# Shaping a minibinder against BcsD

A tryptophan sat at one end of the site, on a helical surface of leucines and phenylalanines edged with charged residues. The target was the cellulose biosynthesis protein BcsD from Alloalcanivorax, and the binder was a 72-residue miniprotein. Every structure and effect on binding here is a prediction model's estimate, and none was measured.

Target: MDRDAISARSLAYHQEQQCDAQWRDFLSVLVAELGQLSGREESLEFFRHLGHRLAERLPLQEQDTLHGLEQAINAHWRRMDWGWCLFSAQQNMITILHGAWPELDKRPGCLWPLAMASLLEGVYERWLRGQGGGEVSVKMLSAVSGEPMEFCYGR

Starting binder: SKKEEIKEAFELTDEQIDLVYRVVDEEGSEWAELFLDLMEDGIGFPNKEFYKRAMQLVVRLMEVFFGKGEES

Predicted starting complex, target first:
Amino acid sequence: MDRDAISARSLAYHQEQQCDAQWRDFLSVLVAELGQLSGREESLEFFRHLGHRLAERLPLQEQDTLHGLEQAINAHWRRMDWGWCLFSAQQNMITILHGAWPELDKRPGCLWPLAMASLLEGVYERWLRGQGGGEVSVKMLSAVSGEPMEFCYGR
Amino acid sequence: SKKEEIKEAFELTDEQIDLVYRVVDEEGSEWAELFLDLMEDGIGFPNKEFYKRAMQLVVRLMEVFFGKGEES
């Protein structure tokens, strides 16, 4: 077993601890039923709105640096056991990497990774706007099962 | 009251709205608290009919998974 396989085994173990089975089943059914109730776009917007609300419950003090912001956000993620984030500055945008997110449904083709990424998109957008970003938008770049999620923001 | 406003807005029974608050109190889940926050918002949803139906769905699922006091 190589180092990548060992790391994947540790990730899977942690993911099993992130959510009670009853809530895992609840959320898996909810995502599937929302997809039947309306189109994918409206279902994902529901989770994005949940993300905005979550950010409002998780206040951040104003941060002077990108590293300070990353540390403050990671304090919330560590407390909630929702993984970790890493911010990288580019010329005209910031990239956010989010690892060890709660992967509650791993079935091929399920909507959970997109729903979770939409929620995190809303969380990061609300937080960054609160740090003086104005009308900054955060957009998901990737949401792949078993891998960190990636987002970007910039005007 | 906020509880009564939510009950009327989402057309819930007394038993359903009581269940929502019990799930929040007893389960301690971030998810339950977020769903209650959405119900309390009352404003800001661009598609009010969709969100009404989505929250009604959340309540029906709470009945399935947490109803009758048979919670784990």
């Amino acid at each position: 077993m190589d180092r990548d396989a060992i790391s994947a085994r540790s990730l899977a173990y942690h993911q099993e601890q992130q959510c009670d089975a009853q809530w895992r089943d609840f959320l898996s059914v909810l995502v599937a039923e929302l997809g039947q109730l309306s189109g994918r776009e409206e279902s994902l917007e529901f989770f994005r709105h949940l993300g905005h609300r979550l950010a409002e419950r998780l206040p951040l003090q104003e941060q002077d640096t990108l590293h300070g912001l990353e540390q403050a956000i990671n304090a919330h993620w560590r407390r909630m056991d929702w993984g970790w984030c890493l911010f990288s500055a580019q010329q005209n945008m910031i990239t956010i990497l989010h690892g060890a997110w709660p992967e509650l449904d791993k079935r091929p083709g399920c909507l959970w990774p997109l729903a979770m990424a939409s929620l995190l998109e809303g969380v990061y957008e609300r937080w960054l706007r609160g740090q003086g970003g104005g009308e900054v938008s955060v957009k998901m770049l990737s949401a792949v099962s078993g891998e960190p999620m990636e987002f970007c923001y910039g005007r | 009251s906020k509880k009564e406003e939510i009950k009327e807005a989402f057309e819930l029974t007394d038993e359903q709205i009581d269940l929502v608050y019990r799930v929040v109190d007893e389960e301690g889940s971030e998810w339950a608290e977020l769903f209650l926050d959405l119900m309390e918002d009352g404003i800001g949803f661009p598609n009010k009919e969709f969100y009404k139906r989505a929250m009604q769905l959340v309540v029906r699922l709470m009945e399935v998974f947490f109803g009758k006091g048979e919670e784990s």

That tryptophan was the target's W23. The binder met the site mainly through its third and fourth helices. Each mutant was built on and compared with the template, the best design so far, which changed only when a mutant beat it.

## E to D at position 27, A to L at position 32

The binder's E27, in helix 2, grazed target W23, and its A32, in helix 3, packed against it. Predicted affinity was much lower. D27 gained a hydrogen bond to the tryptophan and L32 still touched it, but binder V23 lost contact. The leucine may have crowded the ring.

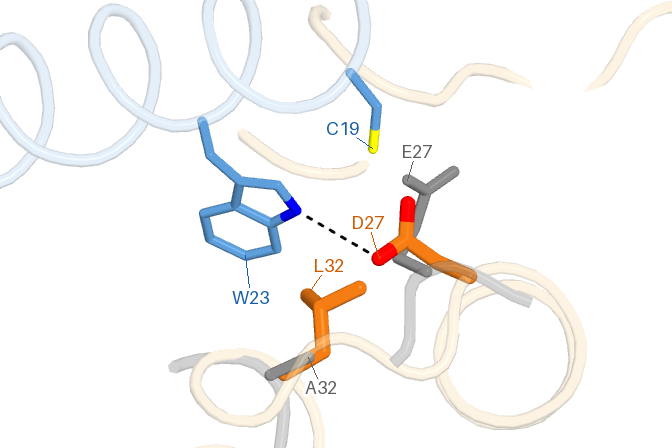
E to D at position 27 and A to L at position 32 near target C19 and W23, with old side chains gray, new ones orange and target residues blue. Dashes in these pictures mark polar contacts in a single prediction; only those that persist from model to model count as bonds in the text.

## V to I at position 23, F to D at position 35

Binder V23 rested on target W23, while binder F35 lay among the target's F26, L27, L30, F46 and L50. This mutant was a far poorer predicted binder. I23 hardly reached the tryptophan, and D35 held no stable contact. Placing a charge in that hydrophobic cluster was the likelier cost.

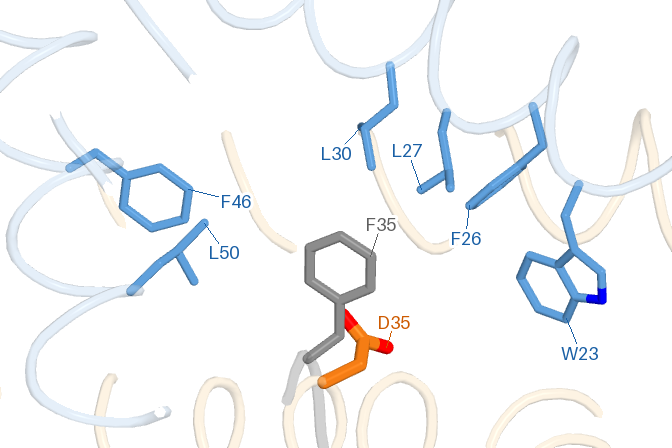
F to D at position 35, with target F26, L27, L30, F46 and L50.

## F to L at position 45, F to W at position 66

The binder's loop residue F45 leaned on target H49, and its F66, in helix 4, touched target Q22, W23 and F26. The pair was predicted to be harmless. Both replacements kept those partners, and W66 added a hydrogen bond to Q22 without evident benefit.

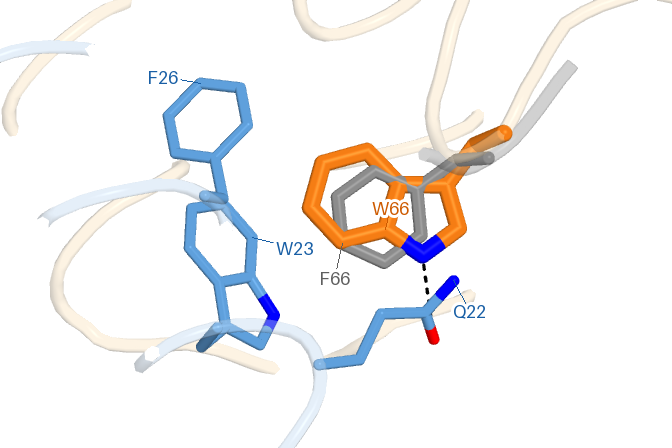
F to W at position 66, with target Q22, W23 and F26.

## Y to E at position 51, F to L at position 65

Binder Y51 packed against target F46 and hydrogen-bonded to the backbone of target E45. Binder F65 covered target Q22, D25 and F26. The mutant came out behind in the prediction. L65 kept a backbone hydrogen bond to Q22 but stopped packing there, while E51 disengaged altogether, plausibly a poor match for an aromatic and an acidic neighbour.

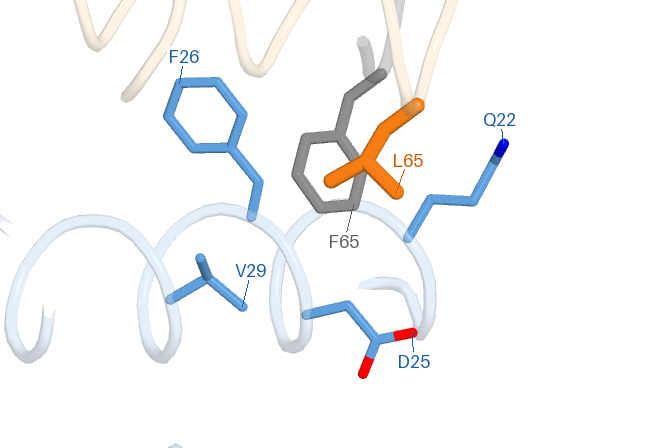
F to L at position 65, with target Q22, D25, F26 and V29.

## D to A at position 41, V to Q at position 58

Binder D41 formed a salt bridge with target R53, and binder V58 sat against target L30. These mutations were expected to reduce affinity sharply. The binder shifted, and A41 made backbone hydrogen bonds to target H49 and R53. Either the missing charge or the polar Q58, still against L30, could explain the loss.

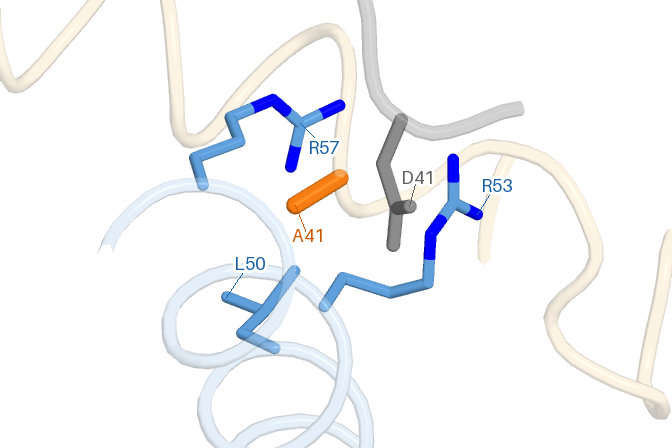
D to A at position 41, with the old binder laid onto the new pose, beside target L50, R53 and R57.

## N to K at position 47, L to W at position 61

The binder's N47 hydrogen-bonded to target E42, and its L61 fitted among target F26, V29 and L30. Predicted affinity was far lower. K47 found no lasting partner, and W61 retained only F26, suggesting that the indole did not fit the leucine's niche.

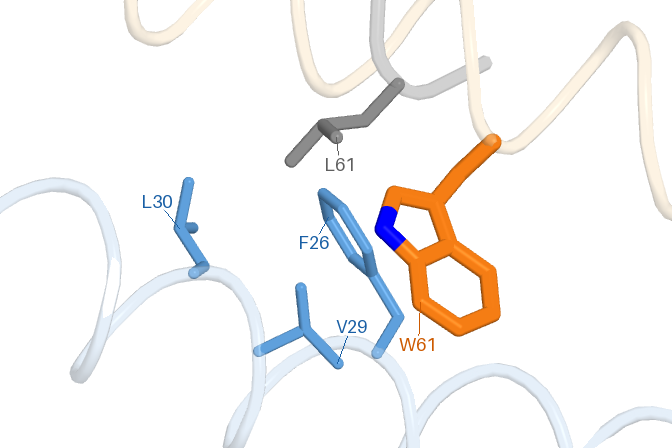
L to W at position 61, with target F26, V29 and L30.

## E to I at position 33, N to F at position 47

Binder E33 paired with target R57, and binder N47 with target E42. Predicted affinity was about unchanged. I33 still packed against the arginine, while F47 made no steady contact. Both polar links seemed dispensable, which pointed toward W61 as the previous mutant's problem.

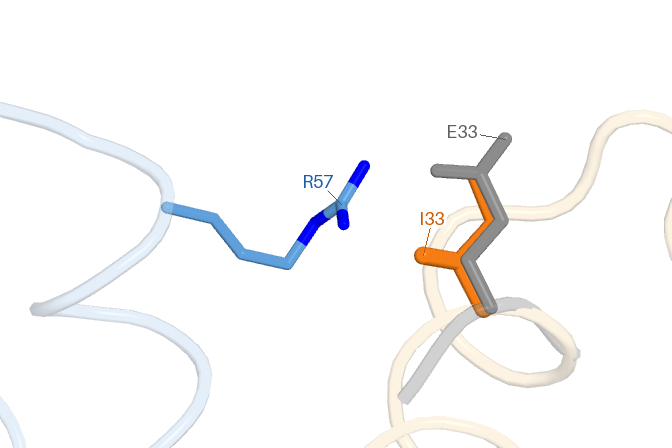
E to I at position 33, with target R57.

## I to V at position 43, F to L at position 45

Binder I43 had no consistent target contact, and binder F45 touched target H49. The mutant came out level in the prediction. V43 stayed clear of the target and L45 again reached the histidine, so this edge apparently needed no aromatic ring.

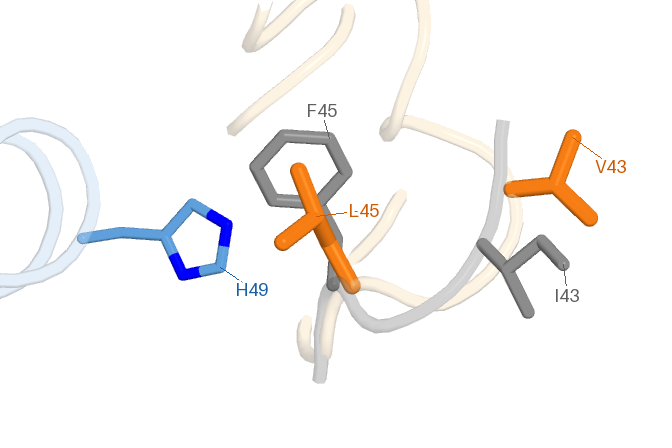
F to L at position 45 and I to V at position 43, with target H49.

## F to W at position 35, D to W at position 37

Binder F35 occupied the hydrophobic cluster, and binder D37 formed a salt bridge with target R57. Together the mutations were predicted to be harmful. W35 gained target W23 but lost L27, while W37 lay across target R53, E56 and R57. Binder L38 and F66 each lost a partner, so the added bulk may have disturbed neighbouring packing.

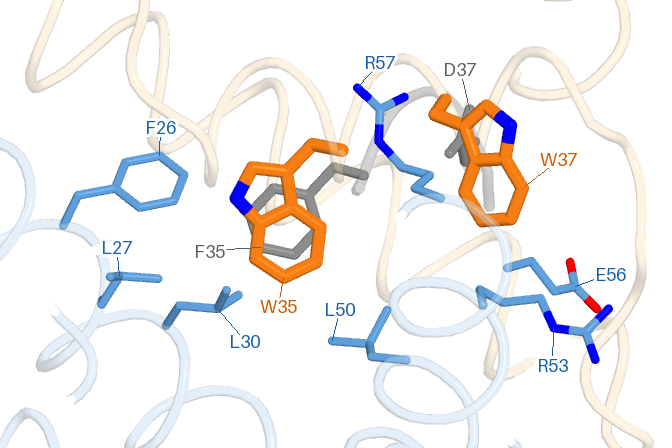
F to W at position 35 and D to W at position 37, with target F26, L30, L50, R53 and R57.

## F to W at position 45, L to N at position 61

Binder F45 contacted target H49, and binder L61 contacted target F26, V29 and L30. The result was a poorer predicted binder. W45 stayed on the histidine. N61 hydrogen-bonded to target E33 but gave up V29 and L30, probably a bad exchange on so nonpolar a surface.

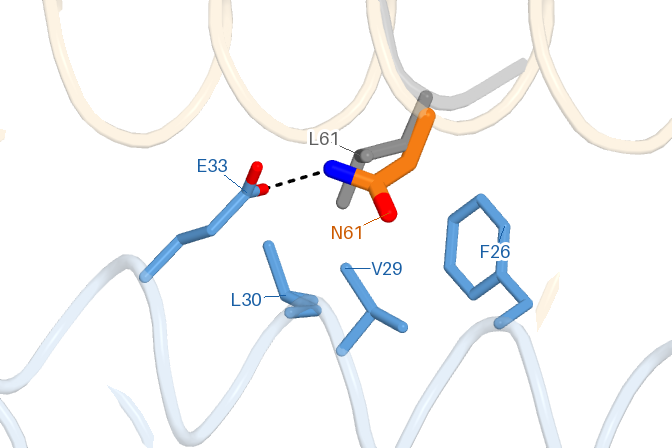
L to N at position 61, with target F26, V29, L30 and E33.

## M to F at position 55, F to Y at position 65

In helix 4, binder M55 touched target F46, and binder F65 lay over target Q22, D25 and F26. Predicted affinity was higher, and this mutant became the template. Both positions kept their partners, while binder F35 reached target W23 and binder D37 added a salt bridge to target R53. Aromatic packing between F55 and F46 may have helped, though neither mutation was tested alone.

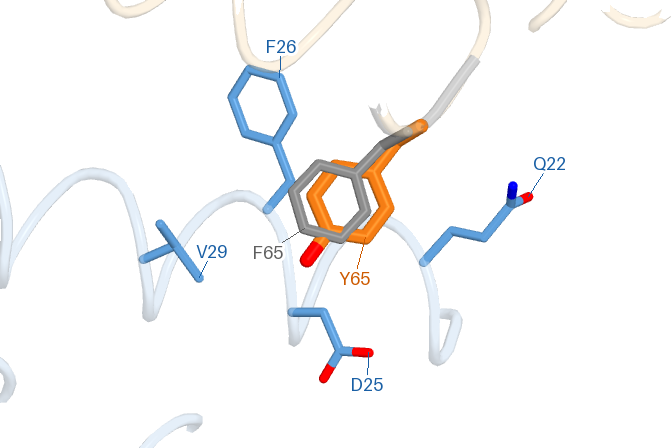
F to Y at position 65, with target Q22, D25, F26 and V29.

## F to Y at position 55, V to M at position 58

The new binder F55 packed against target F46, and binder V58 against target L30. The mutations were expected to reduce affinity. M58 stayed on L30, but Y55 lost its hold on the target. The added hydroxyl or the longer methionine may have upset a close fit.

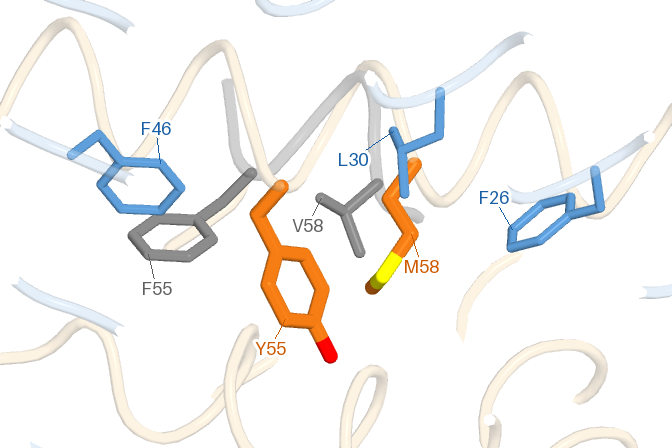
V to M at position 58 and F to Y at position 55, with target F26, L30 and F46.

## E to I at position 30, F to L at position 35

In helix 3, binder E30 touched target M80, and binder F35 spanned target W23, F26, L27, L30, F46 and L50. This mutant came out ahead in the prediction and became the template. I30 packed against target L54, while L35 retained only F26, F46 and L50. Replacing an acid with a hydrophobe beside L54 offered a plausible explanation.

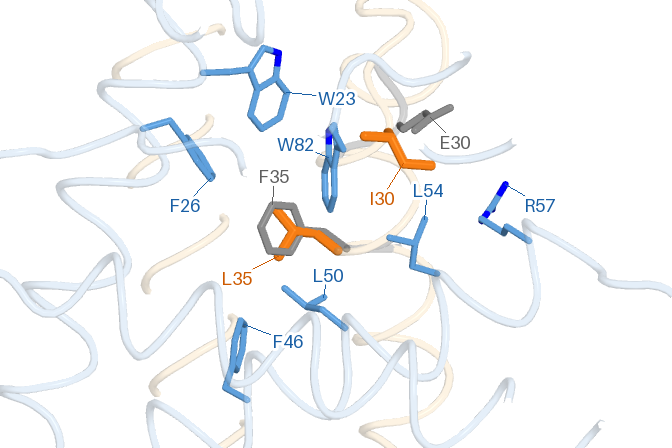
F to L at position 35 and E to I at position 30, with target F26, F46, L50 and L54.

## W to I at position 31, F to Q at position 66

Binder W31 reached target W23, L27, W82, W112 and L119, and binder F66 met target Q22, W23 and F26. Predicted affinity was lower. I31 kept only W23, and Q66 scarcely brushed it. Removing both rings probably left this aromatic end of the site poorly covered.

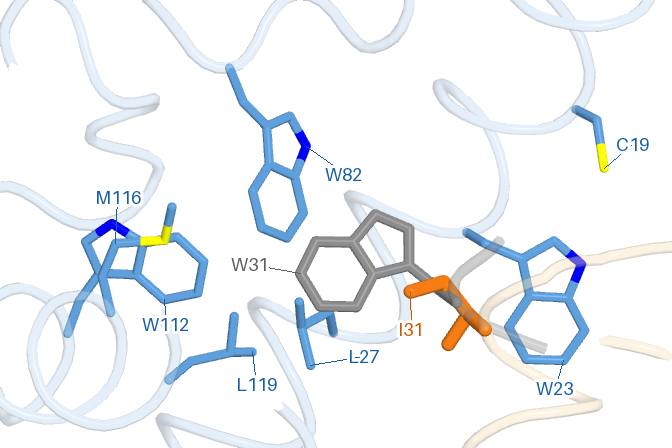
W to I at position 31, with target W23, L27, W82, W112 and L119.

## L to Y at position 61, F to I at position 66

Binder L61 and F66 both bordered target F26, with L61 also on V29 and L30, and F66 on Q22 and W23. The pair was predicted to be harmful. I66 kept all three partners, whereas Y61 traded L30 for target E33. Every replacement of L61 had lost L30, suggesting that this contact mattered.

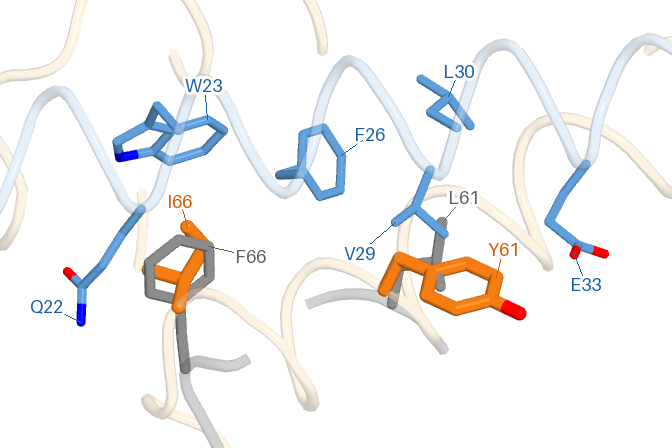
L to Y at position 61 and F to I at position 66, with target W23, F26, V29, L30 and E33.

## D to N at position 37, D to E at position 41

Binder D37 formed salt bridges with target R53 and R57, and binder D41 with R53. Little change in affinity was predicted. N37 lost both bridges but still touched R53, while E41 preserved its own. One acid facing R53 appeared sufficient.

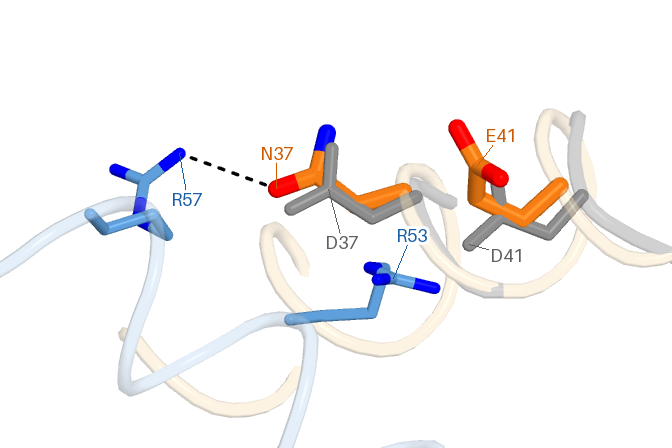
D to N at position 37 and D to E at position 41, with target R53 and R57.

## L to F at position 35, Y to F at position 65

Binder L35 touched target F26, F46 and L50, and binder Y65 packed on target D25 and F26, with a backbone hydrogen bond to Q22. Restoring both starting residues was predicted to be harmless. F35 regained its wider contacts, while F65 lost the hydrogen bond. This hinted that I30 and F55 lay behind the earlier gains.

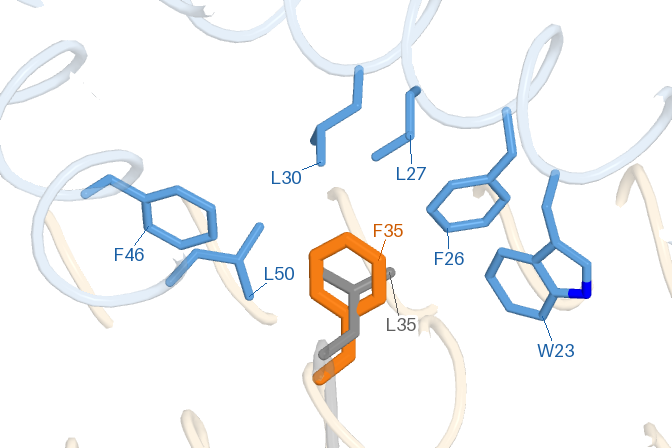
L to F at position 35, with target W23, F26, L27, L30, F46 and L50.

## A to R at position 32, Y to L at position 51

Binder A32 sat against target W23, and binder Y51 against target F46. The mutant fell far behind in the prediction. R32 still touched the tryptophan, but binder E27 and S29 no longer did, and L51 only skimmed F46. Crowding at one position and lost aromatic packing at the other were both plausible.

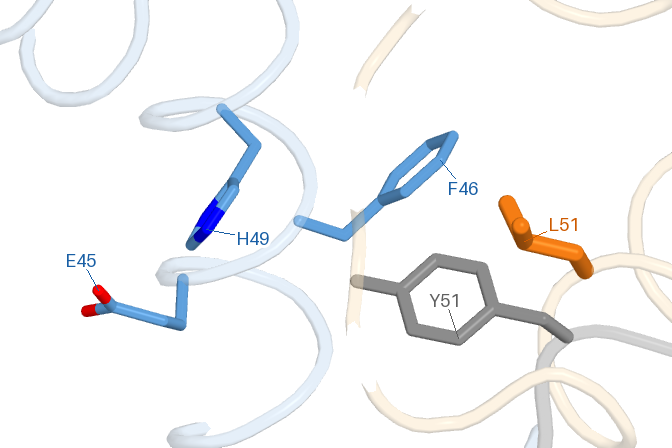
Y to L at position 51, with target E45, F46 and H49.

## E to Q at position 27, Y to M at position 65

Binder E27 rested on target W23, and binder Y65 on target D25 and F26. This was an equally good predicted binder, so the template stayed. Q27 added a hydrogen bond to W23, and M65 kept the tyrosine's contacts, including the backbone bond to Q22. Position 65 apparently did not require a ring.

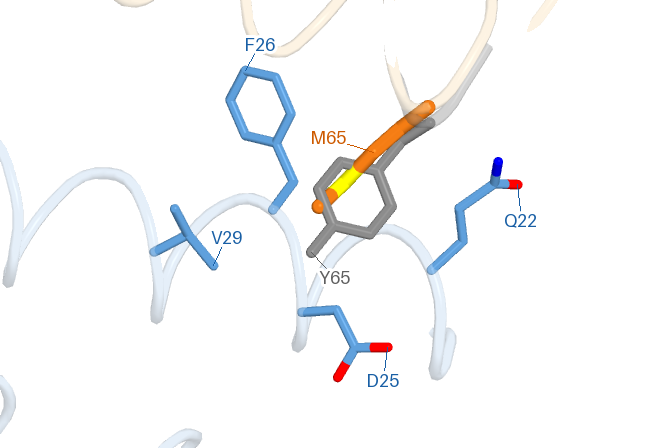
Y to M at position 65, with target Q22, D25, F26 and V29.

## What the target asked of a binder

The best design carried E to I at position 30, F to L at position 35, M to F at position 55 and F to Y at position 65. It was a much better predicted binder than the starting design, with a confidently modelled interface.

Final binder: SKKEEIKEAFELTDEQIDLVYRVVDEEGSIWAELLLDLMEDGIGFPNKEFYKRAFQLVVRLMEVYFGKGEES

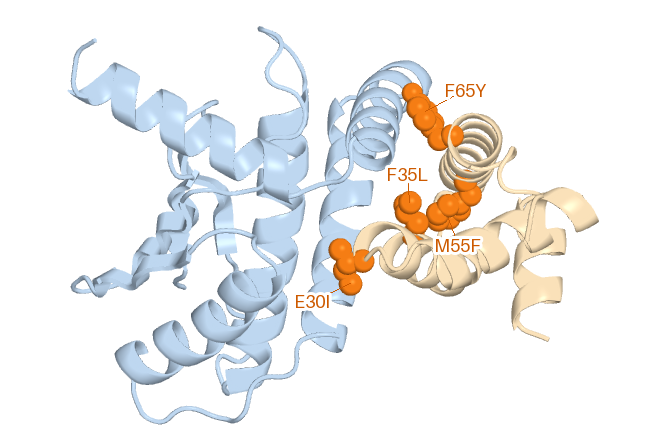
The final complex, with the target pale blue, the binder pale orange and side chains that differ from the start as orange spheres.

Mutations always came in pairs, so single-position preferences remained inferences. The predictions favored continuous hydrophobic cover over target F26, L30, F46, L50 and L54. On the binder, that meant isoleucine at 30, leucine or phenylalanine at 35, tyrosine at 51, phenylalanine at 55, valine at 58 and leucine at 61. Around target W23, they favored tryptophan at binder position 31, a small residue at 32 and an aromatic at 66.

At the rim, they favored an acid at binder position 41, facing target R53, while positions 33, 37, 45, 47 and 65 allowed some variety. The changes to avoid, on these predictions, were charged or polar side chains at 35, 58 or 61, and extra bulk at 32, 58 or 61. A new hydrogen bond did not appear to repay lost hydrophobic packing.